The target is an I78 family peptidase inhibitor from Sphingomonas, possibly a single domain of it.

Target sequence: MMKAFPLVALTLLACAPQPPLPGPAGKACSTARLGKLTGKVATVGLANEALKRSGATTSRAIGPGDAVTMDYRADRLNIHLDAKGNVDHFTCG

Starting minibinder: SELEELIEAYLRLQQIFLRRMRNSFDNLGDQIRIAKKTKDSSKKIRKEDKKEIKKSAKNIMKDALRMMKRLLELEEEIAEAAEEEEEEEEEEEQ

Predicted structure:
Amino acid sequence: MMKAFPLVALTLLACAPQPPLPGPAGKACSTARLGKLTGKVATVGLANEALKRSGATTSRAIGPGDAVTMDYRADRLNIHLDAKGNVDHFTCG
Amino acid sequence: SELEELIEAYLRLQQIFLRRMRNSFDNLGDQIRIAKKTKDSSKKIRKEDKKEIKKSAKNIMKDALRMMKRLLELEEEIAEAAEEEEEEEEEEEQ
């Protein structure tokens, strides 16, 4: 009995876009643990907690209509504000 | 050698110290910008934000002192290792 089983499935996964190969030691940024912070007032304390949960090394607040640099920083947390100063959502970049 | 390993550890820790300080001061600046951007209805920085900024500044200084103490400890180990190599060389010349 021939088992040409999962080699094809592995090949299909290998054709998916792959993350760039790492420089080792880079800090990650993830928004996965930040959902409970949305809708809250964006105080310095909230920003510090979001930074800690995200693993980022820096953060910035972005209000409606703010001009921001167009650079990408993998270790930066962007805190997007609504017009009332509450957290609308987070991105990494 | 032990001396070479200690020197490499010192230089590595020095680079970590400098990078951590740069990041810490950048984060303090970010906190100040957030506090200014989200002022309360009186258009003054929130009391809790002032408190957090003061706490962050104090913690940066505490971290800097802690890391400087570690660097000084390594410098003393380097001095001790260098003395031991000089003593071994003098004993071998007999």
């Amino acid at each position: 009995m021939m088992k040409a089983f999962p080699l094809v499935a592995l090949t299909l996964l290998a054709c998916a876009p792959q993350p760039p190969l790492p420089g080792p030691a880079g800090k990650a940024c993830s928004t996965a643990r930040l959902g409970k912070l949305t809708g809250k007032v964006a105080t310095v304390g909230l920003a510090n907690e979001a930074l800690k949960r995200s693993g980022a090394t820096t953060s910035r607040a972005i209000g409606p209509g703010d001009a921001v640099t167009m650079d990408y920083r993998a270790d930066r947390l962007n805190i997007h504000l609504d017009a009332k100063g509450n957290v609308d959502h987070f991105t990494c970049g | 050698s032990e001396l070479e390993e200690l020197i490499e550890a010192y230089l590595r820790l020095q680079q970590i110290f400098l990078r951590r300080m740069r990041n810490s001061f950048d984060n303090l600046g970010d906190q100040i910008r957030i506090a200014k951007k989200t002022k309360d209805s009186s258009k003054k920085i929130r009391k809790e934000d002032k408190k957090e900024i003061k706490k962050s500044a104090k913690n940066i200084m505490k971290d800097a002192l802690r890391m400087m103490k570690r660097l000084l400890e390594l410098e003393e180990e380097i001095a001790e290792a260098a003395e031991e190599e000089e003593e071994e060389e003098e004993e071998e010349e007999q």

All structures and effects on binding here are computed predictions, not measured results.

Q: If you tried D30H/S56H in the starting binder, what outcome for binding would you anticipate?

A: A predicted decline. Asp30, in the binder's first helix, rests against target Ser59 and hydrogen-bonds to its backbone. His30 bonds to target Thr58 instead, and the binder shifts. Position 56, in the second helix, makes no lasting contact either way. Losing the hold on Ser59 may be the cost, though neither substitution is tested alone. The starting design remains the parent, the best so far and the base for the next variant.

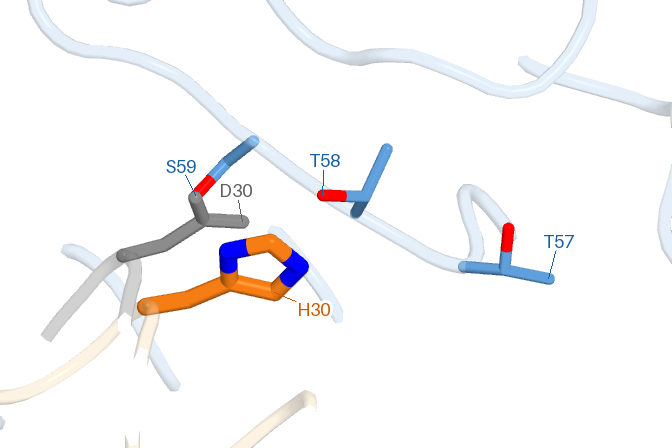
D30H near target Thr57, Thr58 and Ser59, with the old side chain gray, the new one orange and target residues blue. Each close-up shows one of several predicted models, with close polar atoms joined by dashes; some don't hold up in repeat predictions, and the text doesn't count them.

Q: Is R46I/E48P expected to be affinity-enhancing or affinity-reducing?

A: Expected to be strongly reducing. Arg46, in the binder's loop, only grazes target Val41 and Thr43, and Glu48, in the second helix, grazes Thr43. The variant has no reliable placement on the target. Such light contacts hardly explain this, but proline may distort the helix beside binder Asp49, which bonds to the target backbone.

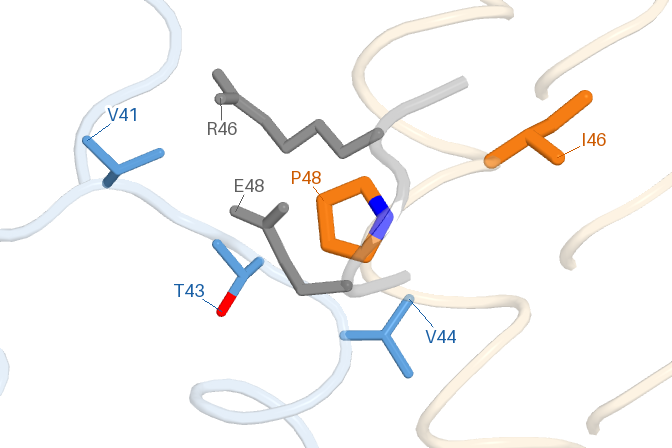
R46I/E48P overlaid on the parent's pose, near target Val41, Thr43 and Val44.

Q: Does A35Y make the binder stick better to the target?

A: No, it is predicted to make binding worse. Ala35, in the first helix, brushes target Val44, whereas Tyr35 finds no stable contact. The binder moves, and its Asp30 gains hydrogen bonds to target Ser59 and Ala61. However, binder Ile34 leaves Val44, and binder Thr38 loses its bond to the backbone of target Ala42. The ring may be too bulky to allow the original fit.

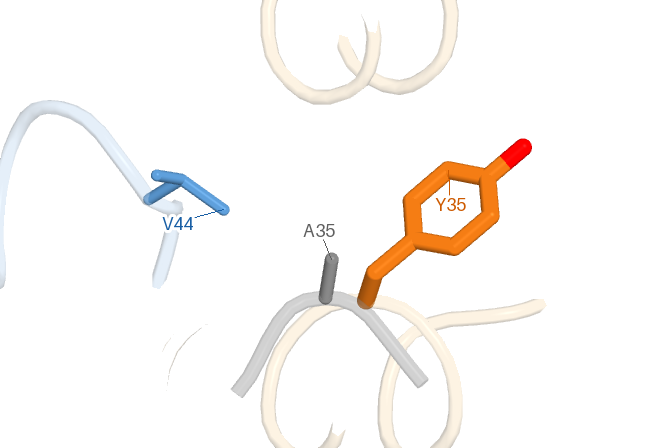
A35Y beside target Val44.

Q: How does A35I/D49F change affinity for the target?

A: It probably lowers it sharply. In the parent, Ala35 skims target Val44, while Asp49 lies against target Thr43 and Val44 and hydrogen-bonds to the Val44 backbone. The variant yields no dependable pose. A phenylalanine side chain cannot make that bond, and isoleucine adds bulk nearby, so either could be responsible.

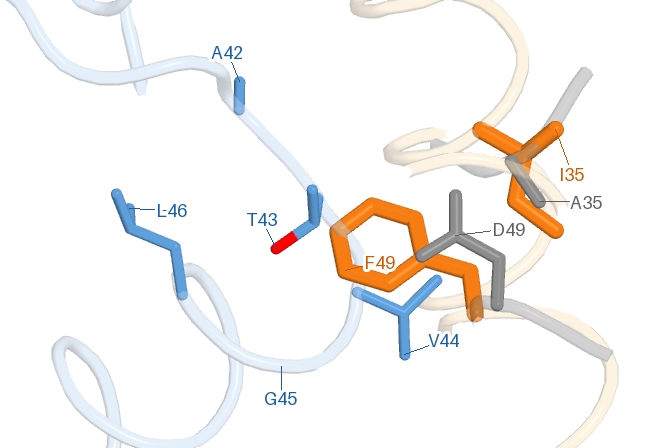
A35I/D49F overlaid on the parent's pose, near target Ala42, Thr43, Val44 and Gly45.

Q: What would you anticipate for binding if you tried E48D?

A: Essentially no predicted change. The shorter acid gives up Glu48's faint contact with target Thr43, and the binder repositions. That contact appears dispensable, and the parent is kept.

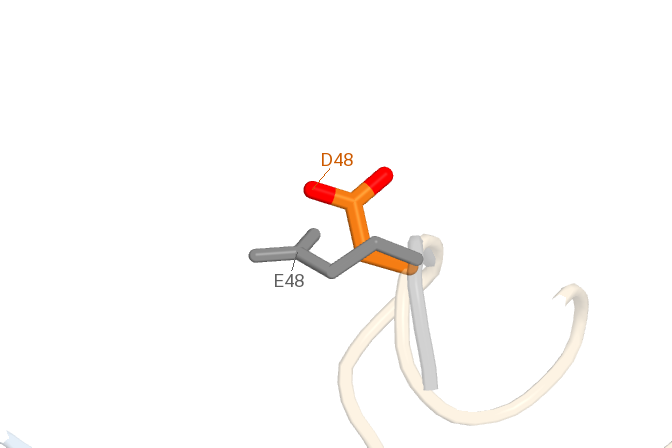
E48D, with no target residue close enough to be drawn.

Q: Is D26E/I34L expected to enhance or reduce affinity?

A: Expected to enhance it. Both positions lie in the first helix. Asp26 has no consistent partner, but the longer Glu26 reaches target Thr58 and forms a salt bridge with target Arg73. Ile34 packs against target Val44, while Leu34, branching farther from the backbone, also meets Ala42 and Ala61. Binder Gln15 additionally picks up target Leu21. Better charge pairing and fuller hydrophobic packing could both contribute, and their shares cannot be separated. This variant becomes the parent.

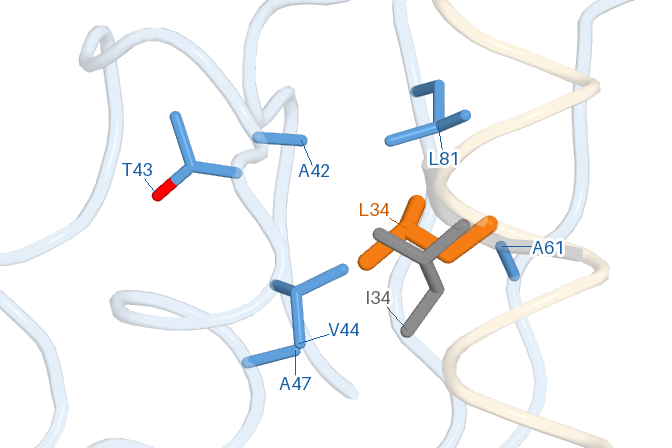
I34L among target Ala42, Val44, Ala61 and Leu81.

Q: Does N27M help the binder stick to the target?

A: No, predicted binding stays roughly where it was. Asn27, in the first helix, hydrogen-bonds to the backbone of target Thr57 and touches Thr58, while Met27 holds on to neither. Binder Glu26 also loses Thr58, and binder Gln14 loses target Leu13. A new hydrogen bond from binder Asp30 to Thr58 may compensate. The substitution is not kept.

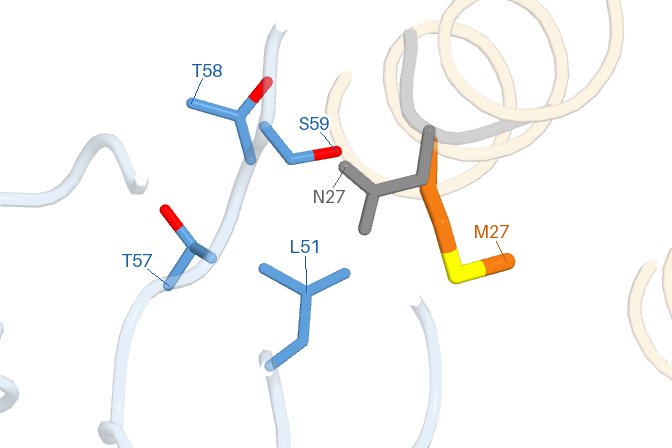
N27M near target Leu51, Thr57, Thr58 and Ser59.

Q: What does A35T/R46M do to affinity?

A: It probably lowers it. Thr35 grazes target Val44 just as alanine does. Arg46 rests on target Thr43 in this parent, and Met46 lets go. Binder Ile45 takes up Thr43, and binder Asn27 gains a bond to the backbone of target Ser59, apparently without making up the difference. Either the lost arginine or the branched threonine, less suited to a helix, could matter.

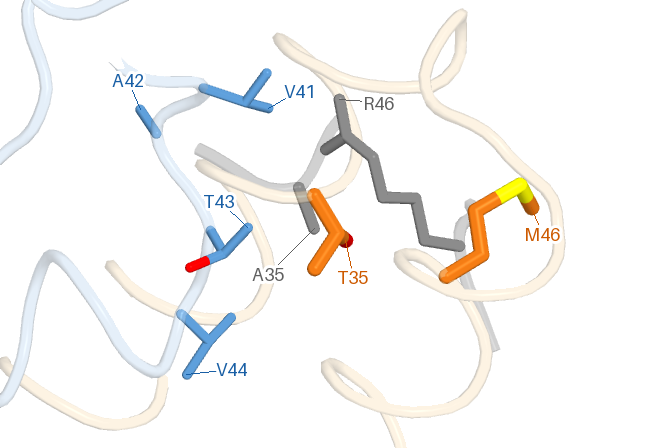
A35T/R46M near target Val41, Ala42, Thr43 and Val44.

Q: If you tried N27M/D30L, what outcome for binding would you anticipate?

A: A large predicted decline. Met27 trades asparagine's contacts with target Thr57 and Thr58 for Leu51. Leu30 spreads over target Ser59, Arg60 and Ala61, where Asp30 touches Ser59. The binder shifts, and its Glu26 loses both Thr58 and the salt bridge to target Arg73. Since N27M alone is about neutral, Leu30 is implicated, by itself or in combination. With both side chains nonpolar, neither can supply the hydrogen bonds this strand edge seems to need.

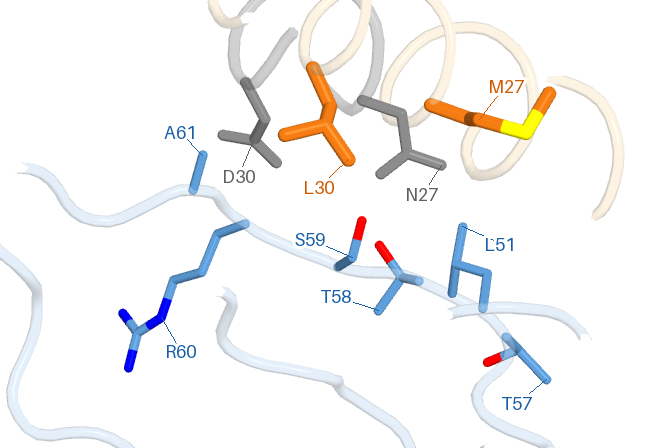
N27M/D30L beside target Leu51 and the stretch from Thr57 to Ala61.

Q: Is A79S/E83D expected to be affinity-enhancing or affinity-reducing?

A: Expected to be neither. Both positions lie late in the second helix and have no regular target contact in the parent. Ser79 adds none, while Asp83 forms a salt bridge with target Lys3, and binder Gln14 loses target Leu13. A charge pair so near the target's chain end may be too mobile to add much. The parent stands.

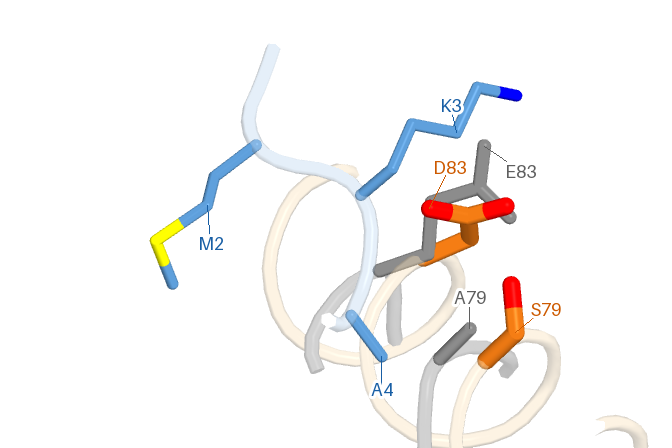
A79S/E83D with target Met2, Lys3 and Ala4.

Q: Does D30E make the binder stick better?

A: Yes, it is predicted to improve binding. Asp30 touches target Ser59, and Glu30 extends to Arg60 as well. The pose adjusts, and binder Asn27 gains a hydrogen bond to the Ser59 backbone, although binder Gln14, Gln15 and Arg19 lose their contacts with target Leu13 and Leu21. Leucine also reaches Arg60 in N27M/D30L, so the benefit plausibly comes from combining reach with a polar, acidic tip. D30E joins D26E/I34L in the new parent.

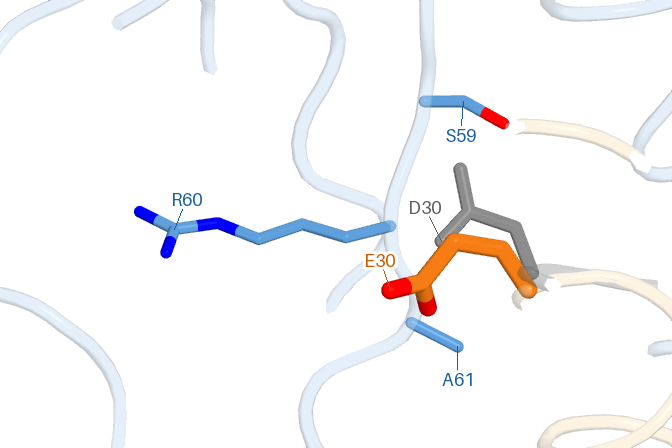
D30E beside target Ser59, Arg60 and Ala61.

Q: How does L34A/K37F change affinity for the target?

A: It probably lowers it greatly. Leu34 nestles among target Ala42, Val44, Ala61 and Leu81. One helical turn on, Lys37 hydrogen-bonds to the Ala61 backbone and forms a salt bridge with target Asp66. No convincing complex emerges for the variant. Alanine is likely too small to fill the hydrophobic patch, and phenylalanine can make neither of lysine's bonds, but the two effects are not separated.

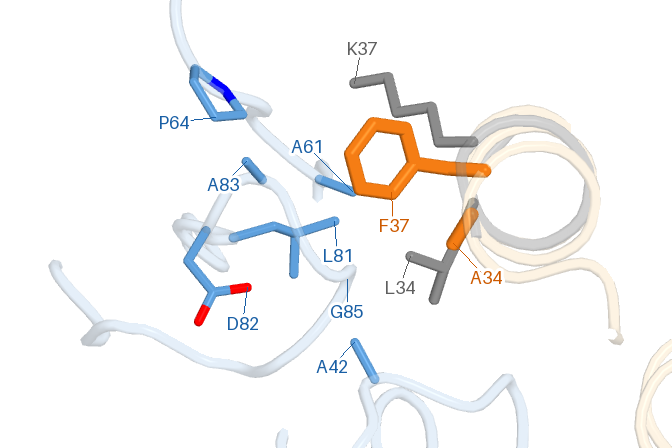
L34A/K37F near target Ala42, Ala61, Pro64 and Leu81.

Q: What outcome for binding would you anticipate from N23I?

A: Essentially no change is predicted. Asn23, in the first helix, lies against target Thr57 and Thr58. Ile23 keeps only Thr57 as the binder shifts. This position seems to accept a polar or a nonpolar side chain, and the parent retains asparagine.

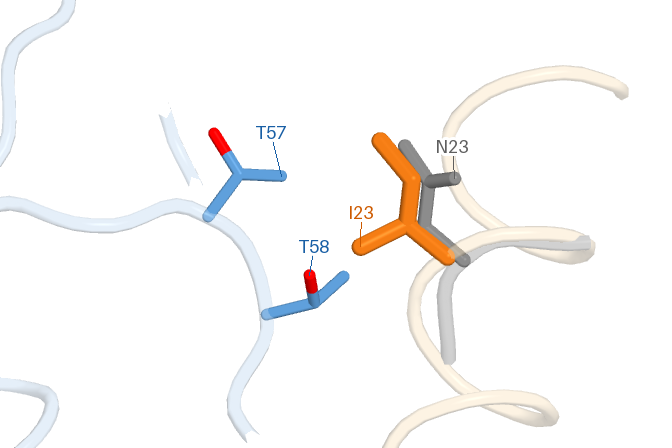
N23I beside target Thr57 and Thr58.

Q: Should L11Q be expected to enhance or reduce affinity?

A: Neither is expected. Position 11, early in the first helix, has no sustained target contact as leucine or glutamine, which probably explains the indifference. Leu11 stays.

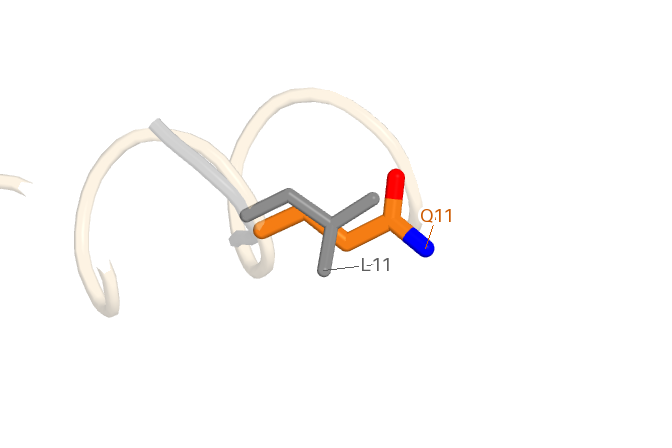
L11Q, with no target residue near enough to be shown.

Q: Does N27F give the binder a better hold on the target?

A: No, the prediction is weaker binding. Asn27 now hydrogen-bonds to the backbone of both target Thr57 and Ser59 and touches Thr58. Phe27 contacts target Leu51 instead. In the shifted pose, binder Thr38 bonds to target Ala42, but binder Asn23, Glu26 and Leu34 lose Thr57, Thr58 and Ala42, respectively. Flexible methionine is tolerated here in an earlier parent, so the rigid ring's disturbance of its neighbors may matter alongside the lost bonds.

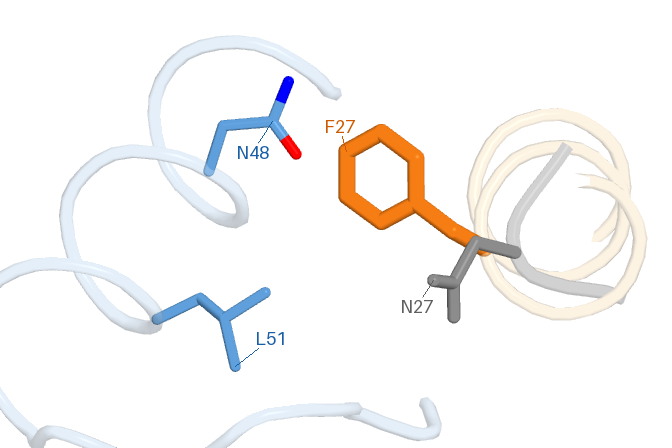
N27F near target Asn48 and Leu51.

Q: How does E52A affect affinity?

A: It probably leaves it about unchanged. Glu52, in the second helix, touches target Val44 and Gly45 and hydrogen-bonds to target Asn48. Ala52 retains only Val44, and the pose moves. The hydrogen bond may be worth little because water competes for it. The parent keeps Glu52.

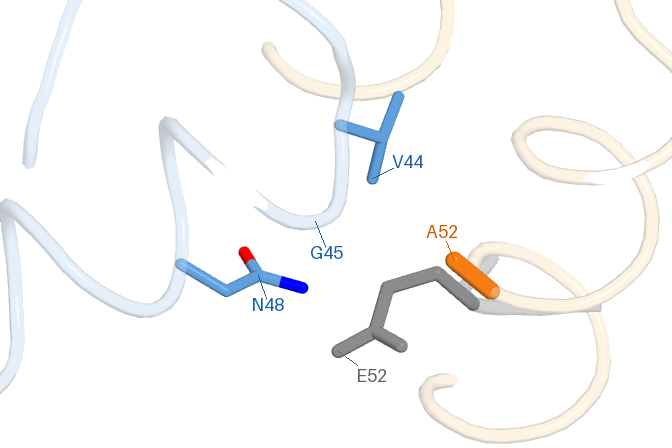
E52A near target Val44, Gly45 and Asn48.

Q: If you tried T38L/E73K, what would you anticipate for binding?

A: Essentially no predicted change. Thr38, late in the first helix, rests on target Gly85, whereas Leu38 meets target Ala42. Binder position 73 has no persistent contact with either charge. As the pose shifts, binder Arg46 gains a bond to the Ala42 backbone. Meanwhile binder Leu34 loses Ala42, Lys37 loses its bond to target Ala61, and Asp49 loses target Thr43. Gains and losses seem to cancel, and the parent is unchanged.

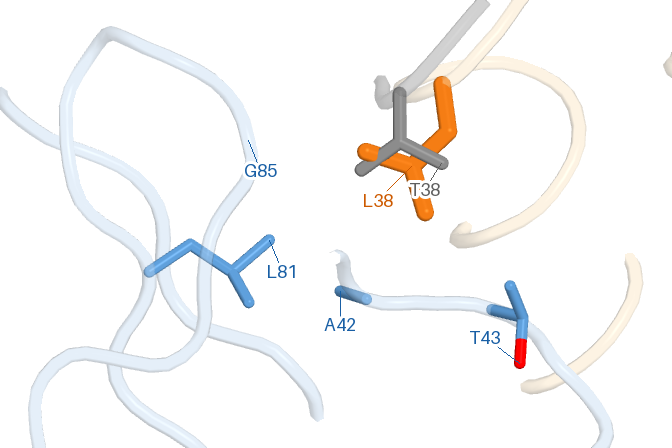
T38L near target Ala42, Thr43, Leu81 and Gly85.

The best design overall carries D26E/D30E/I34L. It has a confidently modelled interface and is predicted to bind far better than the starting design.

Final sequence: SELEELIEAYLRLQQIFLRRMRNSFENLGEQIRLAKKTKDSSKKIRKEDKKEIKKSAKNIMKDALRMMKRLLELEEEIAEAAEEEEEEEEEEEQ

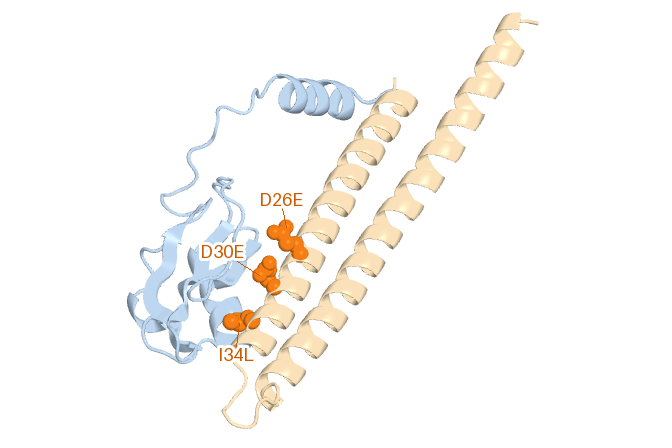
The whole final complex, with the target pale blue, the binder pale orange and the side chains that differ from the start as orange spheres.

The predictions favor a binder with a hydrophobic center flanked by polar anchors. At the center, binder Leu34 covers target Ala42, Val44, Ala61 and Leu81, while binder Gln31, Asp49, Glu52 and Ile53 gather around Val44. On one side, long acidic side chains suit binder positions 26 and 30, reaching target Arg73 and Arg60, and Asn27 bonds to the backbone of target Thr57 and Ser59. On the other, the modelled interface uses binder Lys37 to pair with target Asp66 and binder Asp49 to bond to the Val44 backbone.

Binder positions 11, 23, 38, 52, 73, 79 and 83 tolerate the substitutions tried, as does 48 with aspartate. The predictions disfavor aromatic rings at 27 and 35, and nonpolar side chains at 27 and 30 together. On the evidence of paired substitutions only, they also argue against histidine at 30, a small residue at 34, phenylalanine at 37 or 49, replacing Arg46, and proline at 48.